Antibody design against methionine--tRNA ligase

Target, methionine--tRNA ligase: MSNAIDFDDFLKVDVRTGVITRAEPYPEARKPAIKLWVDFGGDLGVKKSSAQITTHYTPEALIGTQVMAVVNFPPRQIGKFMSEVLVLGFPDADGEVVLARPDMTVPIGGRLH

Starting antibody, with heavy (HC) and light (LC) variable domains each numbered sequentially: VH: QVQLQQSRAELARPGASVKMSCKASGYTFTIYLMQWVKQRPGQALEWIGYIVPNAGGTKNNQKFKDKATLTADKSSSTAYMQLSSLTSDDSAVYYCARQVKGFDYWGQGTTLTVSS VL: DIVLTQSPAILSVTPGDSVSLSCRASQSIDDDLHWYQQRSHESPRLLITYTSKLASGIPSRFSGNGSGTDFTLNINSVETEDFGMYFCQQDYNGRYTFGGGTKLEIK

Computed backbone of the complex, before any changes:
């Protein structure tokens, strides 16, 4: 059971919706991963991420997928690829990642509230 | 095979609006991006915006934010672009194009002529 | 916006010649550069994605290279169907821009 937090603590995590506009295999990662370029629109623009999602997803099929990501982590170098955002998901029954998405149409770059 | 069939040429008067269509076939309409591009005679291509057909989200070039409205109808696999408050500068060929890696399939273009 | 400057504006060649077309970006765009061909009265046709990856159905006489700000489209042994306009395009920052084009014409 997690400790309680304030609403202000929740607001510190900046989660936005974005659209995957480019995706490529990342076989150099220790575990198979996909490199993602996510368009958040506005001043954020396009941000990169690396996610271990190869079980349920293929790079080309991800183009046009709306996702949710934390956008306010410091960038992280993963090999030669700079990961700038954390694309969100949940483990399924086998522990494999399923992407979190908005249930309905939302504006690109909308902040989770 | 992938095809993007665009609607017929349009004639319009200044101040009017037009709505053009781009019907997709040969692939699952809802999984990629649909792009819109303007080309005036003898000029370079100019990006208008894109729509995410599955979710309906759009992104417009700022120059076209108040000019172009992008929509899609999943049931007919058709993307639409409405141009409003037309001027002679809007006279051009308008293309739809699919994006996967680059703009890999293009419609044949819809010519819009705006004249008094 | 990221400005793409293509040179030369016009390139006159004889079939069989090999040519290189330049596209220069106003800032680094990594490898996010695509090339299109547009023949007279036709829609654009994708030739090269991500600087150097040949699009489906494109003859191997086309190739691309470069990185950062300087990009090149190469046509080895130009054929008569290759005459027309060539455009570069970037999608680095989600704000798509095109170059002004190079016209490849018969000498």
């Amino acid at each position: 059971m997690s400790n309680a937090i304030d609403f202000d603590d929740f607001l510190k995590v900046d989660v936005r919706t974005g659209v995957i506009t480019r995706a490529e295999p990342y076989p150099e990662a220790r575990k198979p991963a996909i490199k993602l370029w996510v368009d958040f629109g506005g001043d954020l623009g396009v941000k990169k991420s690396s996610a271990q999602i190869t079980t349920h997803y293929t790079p080309e099929a991800l183009i046009g997928t709306q996702v949710m990501a934390v956008v306010n982590f410091p960038p992280r170098q993963i090999g030669k690829f700079m990961s700038e955002v954390l694309v969100l998901g949940f483990p399924d029954a086998d522990g494999e990642v399923v992407l979190a998405r908005p249930d309905m149409t939302v504006p690109i770059g909308g902040r989770l509230h | 095979q992938v095809q993007l069939q665009q609607s017929r040429a349009e004639l319009a008067r200044p101040g009017a609006s037009v709505k053009m269509s781009c019907k997709a076939s040969g692939y699952t309409f809802t999984i990629y991006l649909m792009q819109w591009v303007k080309q005036r005679p003898g000029q370079a291509l100019e990006w208008i915006g894109y729509i995410v057909p599955n979710a309906g989200g759009t992104k417009n070039n700022q120059k076209f934010k108040d000019k172009a409205t992008l929509t899609a109808d999943k049931s007919s696999s058709t993307a639409y672009m409405q141009l409003s408050s037309l001027t002679s500068d809007d006279s051009a060929v308008y293309y739809c194009a699919r994006q996967v890696k680059g703009f890999d399939y293009w419609g044949q273009g819809t010519t819009l002529t705006v004249s008094s | 916006d990221i400005v793409l400057t293509q040179s030369p504006a016009i390139l006159s060649v004889t079939p069989g010649d090999s040519v290189s077309l330049s596209c220069r970006a106003s800032q680094s765009i990594d490898d996010d550069l695509h090339w299109y061909q547009q023949r007279s009265h036709e829609s654009p046709r994708l030739l090269i994605t991500y600087t150097s990856k040949l699009a489906s159905g494109i003859p191997s006489r086309f190739s691309g290279n470069g990185s950062g700000t300087d990009f090149t489209l190469n046509i080895n042994s130009v054929e008569t169907e290759d005459f027309g306009m060539y455009f570069c395009q970037q999608d680095y920052n989600g704000r798509y821009t095109f170059g002004g084009g190079t016209k490849l014409e018969i000498k």

All structures and binding effects were computed, and none was measured.

Round 1. The changes were LC Y50W/Y92E. LC Y50 lay against target R22, and LC Y92 grazed target V46. The variant was predicted to engage the target less strongly than the parent sequence, here the starting antibody. The tryptophan reached target E24 as well as R22, while the glutamate stayed peripheral. LC D31 now sat near E24, so repulsion between the acids may have contributed.

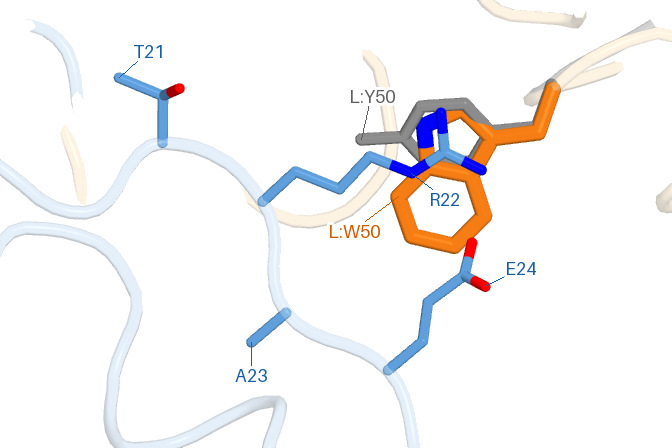
LC Y50W beside target R22 and E24, with the old side chain gray, the new one orange and target residues blue. In every panel, a dashed line is a polar contact in that particular model; only those that persist from model to model count as bonds in the text.

Round 2. HC G57R was paired with LC D31E. HC G57 skimmed target T105, V106 and I108, and LC D31 formed a salt bridge with target R22. For this binder, the pair was predicted to hinder binding severely. The complex could not be modelled reliably. Arginine may have been too bulky for the glycine's place, or the longer acid may have fitted R22 poorly.

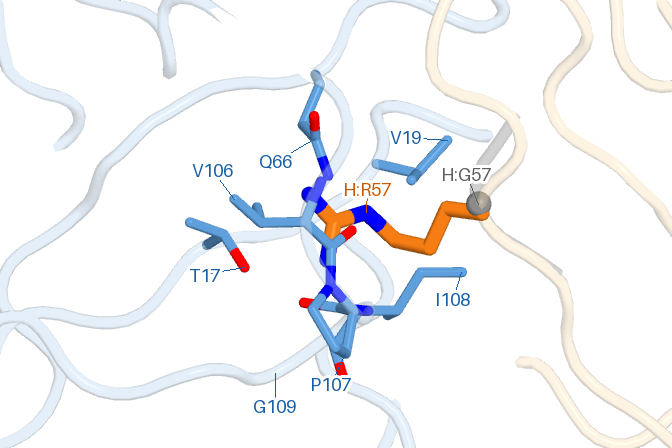
HC G57R near target V106 and I108, overlaid on the parent's pose.

Round 3. Next came HC T58S with LC D32F. HC T58 lightly touched target I108, and LC D32 was salt-bridged to target R22. For predicted binding, the pair was beneficial, and the variant became the parent sequence. The serine remained marginal, but the phenylalanine rested against target R22 and W37. HC A55 gained contact with target Q66, while LC D30 lost its salt bridge to target K48. An aromatic ring beside arginine and tryptophan plausibly repaid the lost charge pairs, though neither change was tested alone.

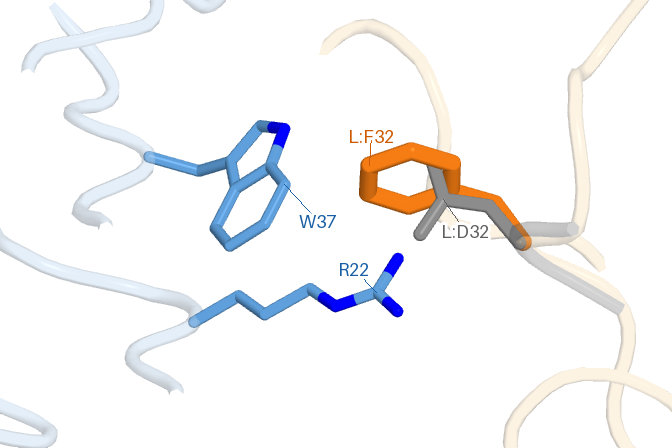
LC D32F with target R22 and W37.

Round 4. HC Y32F was combined with LC N93F. HC Y32 leaned on target E60 and I63 and shared a backbone-to-backbone hydrogen bond with I63. LC N93 brushed target G45 and V46. I'd call the pair a heavy loser for predicted binding. HC F32 kept the side-chain contacts but lost the hydrogen bond, and LC F93 only grazed V46. The missing bond was one possible cause.

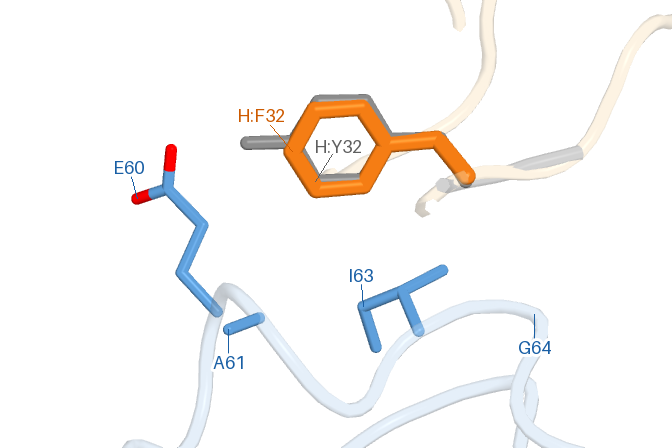
HC Y32F near target E60 and I63.

Round 5. This round tried HC L33H with LC N93M. HC L33 sat against target T21 and G64, while LC N93 lay at the edge of target G45 and V46. The short version: likely much worse binding. No dependable arrangement emerged. A polar ring may have suited the leucine's site poorly, although replacing the asparagine could also have been responsible.

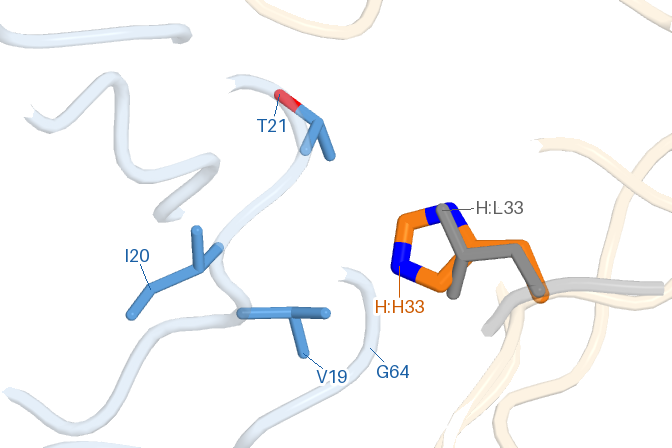
HC L33H near target T21 and G64, overlaid on the parent's pose.

Round 6. The changes were HC V52L/G57D. HC V52 contacted target V19, and HC G57 skimmed target T105. The predicted affinity class was badly compromised. The leucine reached V19 and G64 on the target, and the aspartate met I108. However, HC A55 lost its packing with target Q66, as did HC K59 with target D39. Larger residues may have displaced this CDR-H2 loop, and an acid was an unpromising neighbor for isoleucine.

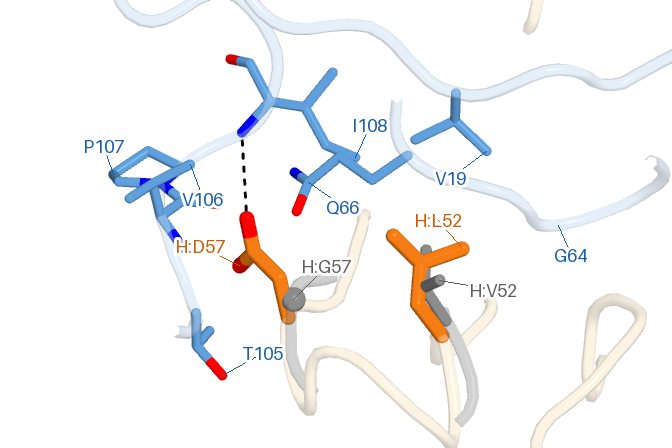
HC V52L/G57D among target V19, G64 and I108.

Round 7. HC A55F/S58Y came with LC Y50I. HC A55 touched target Q66 and hydrogen-bonded through its backbone to target T105. HC S58 grazed target I108, and LC Y50 lay against target R22. The variant was predicted to engage the target far less strongly than the parent sequence. The new residues kept those contacts, and HC F55 added packing with T105, but HC Y32 slipped away from target E60. The contacts did not readily explain so large a drop.

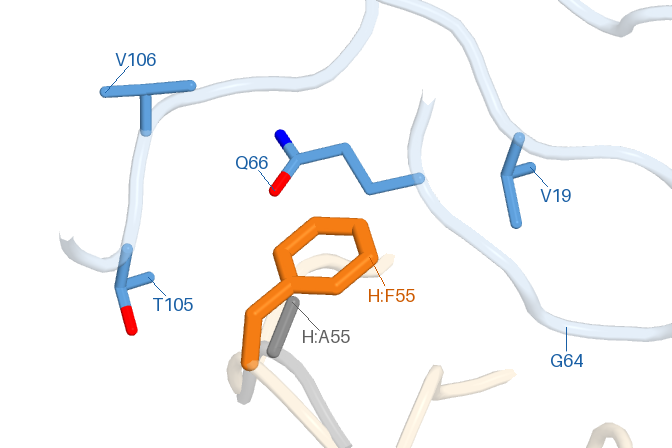
HC A55F with target Q66 and T105.

Round 8. HC Y32F/G57A was joined by LC D31Q. HC Y32 contacted target E60 and I63, HC G57 lay near target T105, and LC D31 paired with target R22. For this binder, the set was expected to hinder binding greatly. Its placement on the target was uncertain. Glutamine could not preserve the salt bridge, and HC Y32F had accompanied a lost hydrogen bond in round 4, so both were suspects.

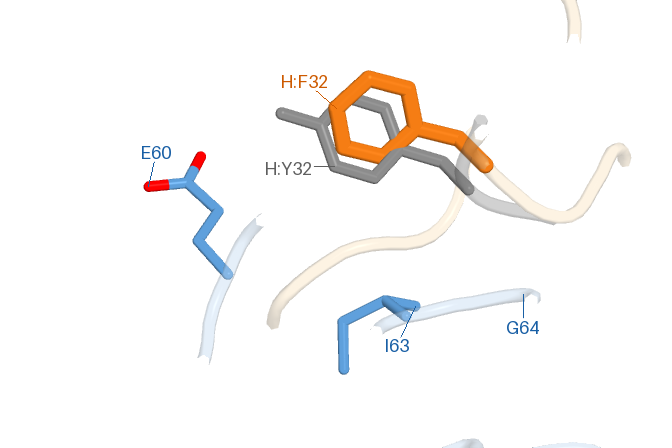
HC Y32F near target E60 and I63, overlaid on the parent's pose.

Round 9. HC Y50L/K59E was tested with LC Y50T. HC Y50 hydrogen-bonded to target D39 and touched I108, HC K59 was salt-bridged to the same D39, and LC Y50 rested on target R22. For predicted binding, the combination was very harmful. It gave no trustworthy complex. D39 probably suffered twice, since leucine offered no hydroxyl and glutamate replaced an attracting charge with a repelling one.

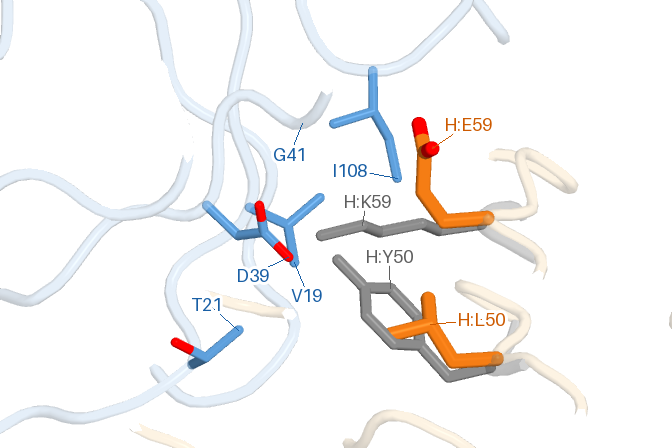
HC Y50L/K59E near target D39 and I108, overlaid on the parent's pose.

Round 10. HC G56A accompanied LC D31Y/F32H. HC G56 brushed target T105, LC D31 paired with target R22, and LC F32 nestled against R22 and W37. I'd call this set a major loser for predicted binding. The binding geometry was unresolved. Removing the acid and making the ring more polar may together have weakened the hold on R22.

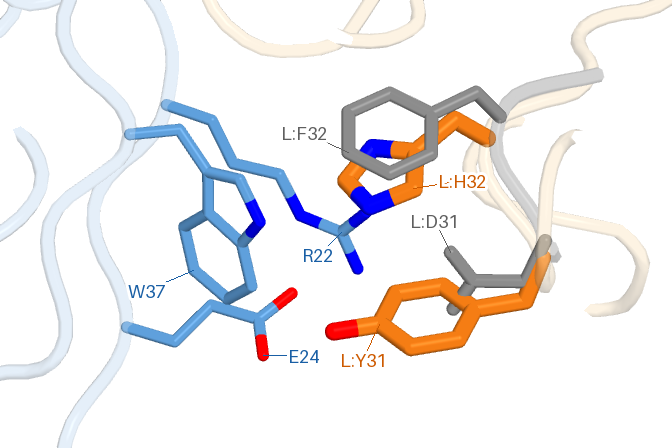
LC D31Y/F32H near target R22 and W37, overlaid on the parent's pose.

Round 11. The changes were HC Y32D/S58P and LC F32S. HC Y32 contacted target E60 and I63, HC S58 grazed target I108, and LC F32 met target R22 and W37. The short version: likely worse binding. HC D32 lost the backbone bond to I63, HC P58 made no lasting contact, and LC S32 scarcely reached R22. HC L33 also left target G64. The interface thinned on both chains, and an acid near E60 may have added repulsion.

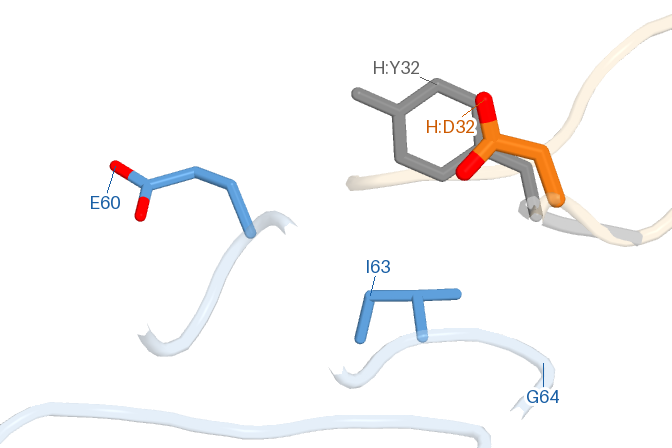
HC Y32D near target E60 and I63.

Round 12. This round introduced LC Y50V/N93M. LC Y50 lay along target R22, and LC N93 skimmed target G45 and V46. The predicted affinity class was severely compromised. No convincing bound structure was obtained. Valine lacked an aromatic face for the arginine. Yet every variant replacing LC N93 had fared very poorly, so that residue may have mattered more than its light contacts suggested.

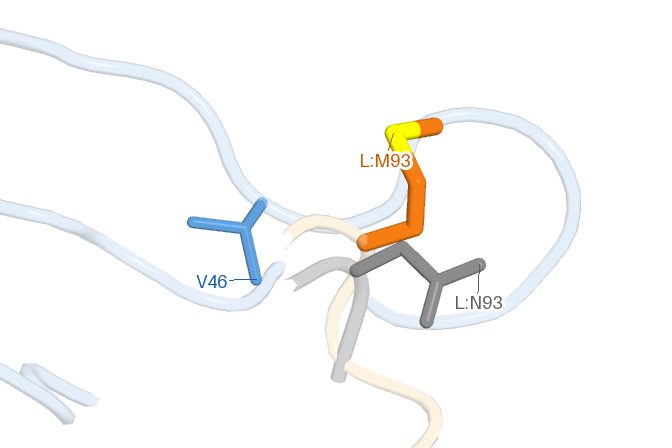
LC N93M beside target V46.

Round 13. The changes were HC Y32G/V52A. HC Y32 touched target E60 and was backbone-bonded to I63, while HC V52 contacted target V19. The variant was predicted to engage the target more strongly than the parent sequence, and it replaced that parent. The glycine kept the backbone bond, which phenylalanine and aspartate had lost. The alanine settled against target G64, though HC A55 loosened from target Q66. Smaller residues may have let the loops seat better, and the backbone bond seemed more important than the tyrosine ring.

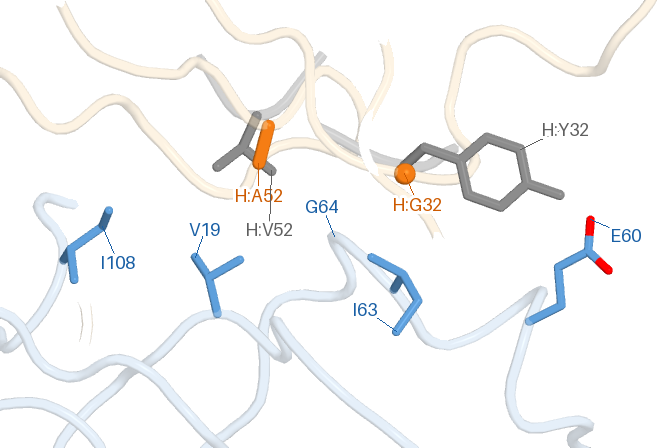
HC Y32G/V52A among target V19, I63 and G64.

Round 14. HC L33F/G57D was combined with LC G94H. HC L33 sat on target T21 and G64, HC G57 grazed target T105, and LC G94 brushed target D39 and V46. For this binder, the set was predicted to hinder binding. The phenylalanine extended to target V19 and I63, the histidine met T21, and the aspartate skimmed I108. HC N54 gained target T65, but HC Y50 lost both D39 and I108, and HC A52 lost G64. Added bulk apparently gained new contacts at the expense of more useful ones.

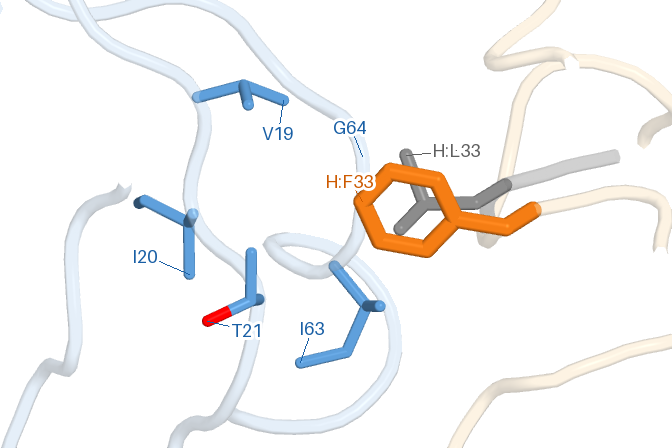
HC L33F among target V19, T21, I63 and G64.

Round 15. The changes were HC N54D/A55S/G57A. HC N54 hovered near target G64, T65, Q66 and R101, HC A55 near Q66 and T105, and HC G57 near T105. For predicted binding, the set was beneficial, and it was kept. The aspartate formed a salt bridge with R101. The serine lay against Q66 and hydrogen-bonded to T105 through its backbone, while the alanine met target I108. Small, chemically matched changes seemed to tighten CDR-H2 without crowding it, although their separate shares were unknown.

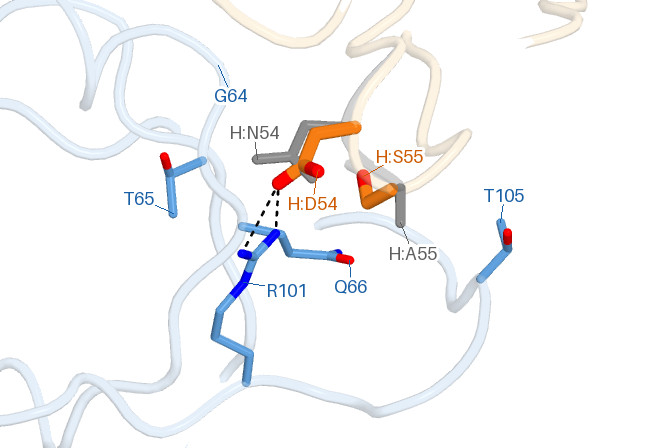
HC N54D/A55S with target Q66, R101 and T105.

The best design carried HC Y32G/V52A/N54D/A55S/G57A/T58S and LC D32F. It was predicted to bind far better than the start, with a confidently modelled interface.

Final sequence: VH: QVQLQQSRAELARPGASVKMSCKASGYTFTIGLMQWVKQRPGQALEWIGYIAPDSGASKNNQKFKDKATLTADKSSSTAYMQLSSLTSDDSAVYYCARQVKGFDYWGQGTTLTVSS VL: DIVLTQSPAILSVTPGDSVSLSCRASQSIDDFLHWYQQRSHESPRLLITYTSKLASGIPSRFSGNGSGTDFTLNINSVETEDFGMYFCQQDYNGRYTFGGGTKLEIK

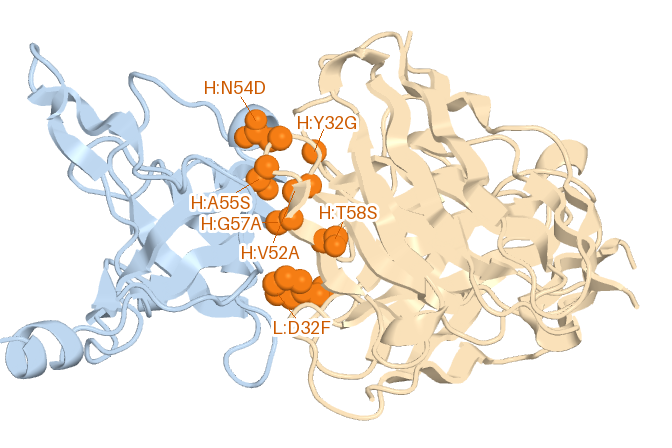
The final complex, with the target pale blue, the antibody pale orange and side chains differing from the start as orange spheres.

The predictions favored surrounding target R22 with an acid at LC 31 and aromatic rings at LC 32 and 50, with the phenylalanine also reaching target W37. Target D39 was best served by a hydroxyl from HC Y50 and a positive charge from HC K59, and target R101 by an acid at HC 54.

Elsewhere they favored a close fit: glycine at HC 32, backbone-bonded to target I63, leucine at HC 33 against target T21 and G64, and small residues at HC 52, 55 and 57 facing target G64, Q66 and I108. HC Q99 and LC N93 supplied hydrogen bonds to the target backbone at T21 and V46, respectively.

The predictions argued against bulky additions to CDR-H2, acids at HC 57 or 59, and replacing LC D31, Y50 or N93. Because changes always came in groups, these preferences remained inferences.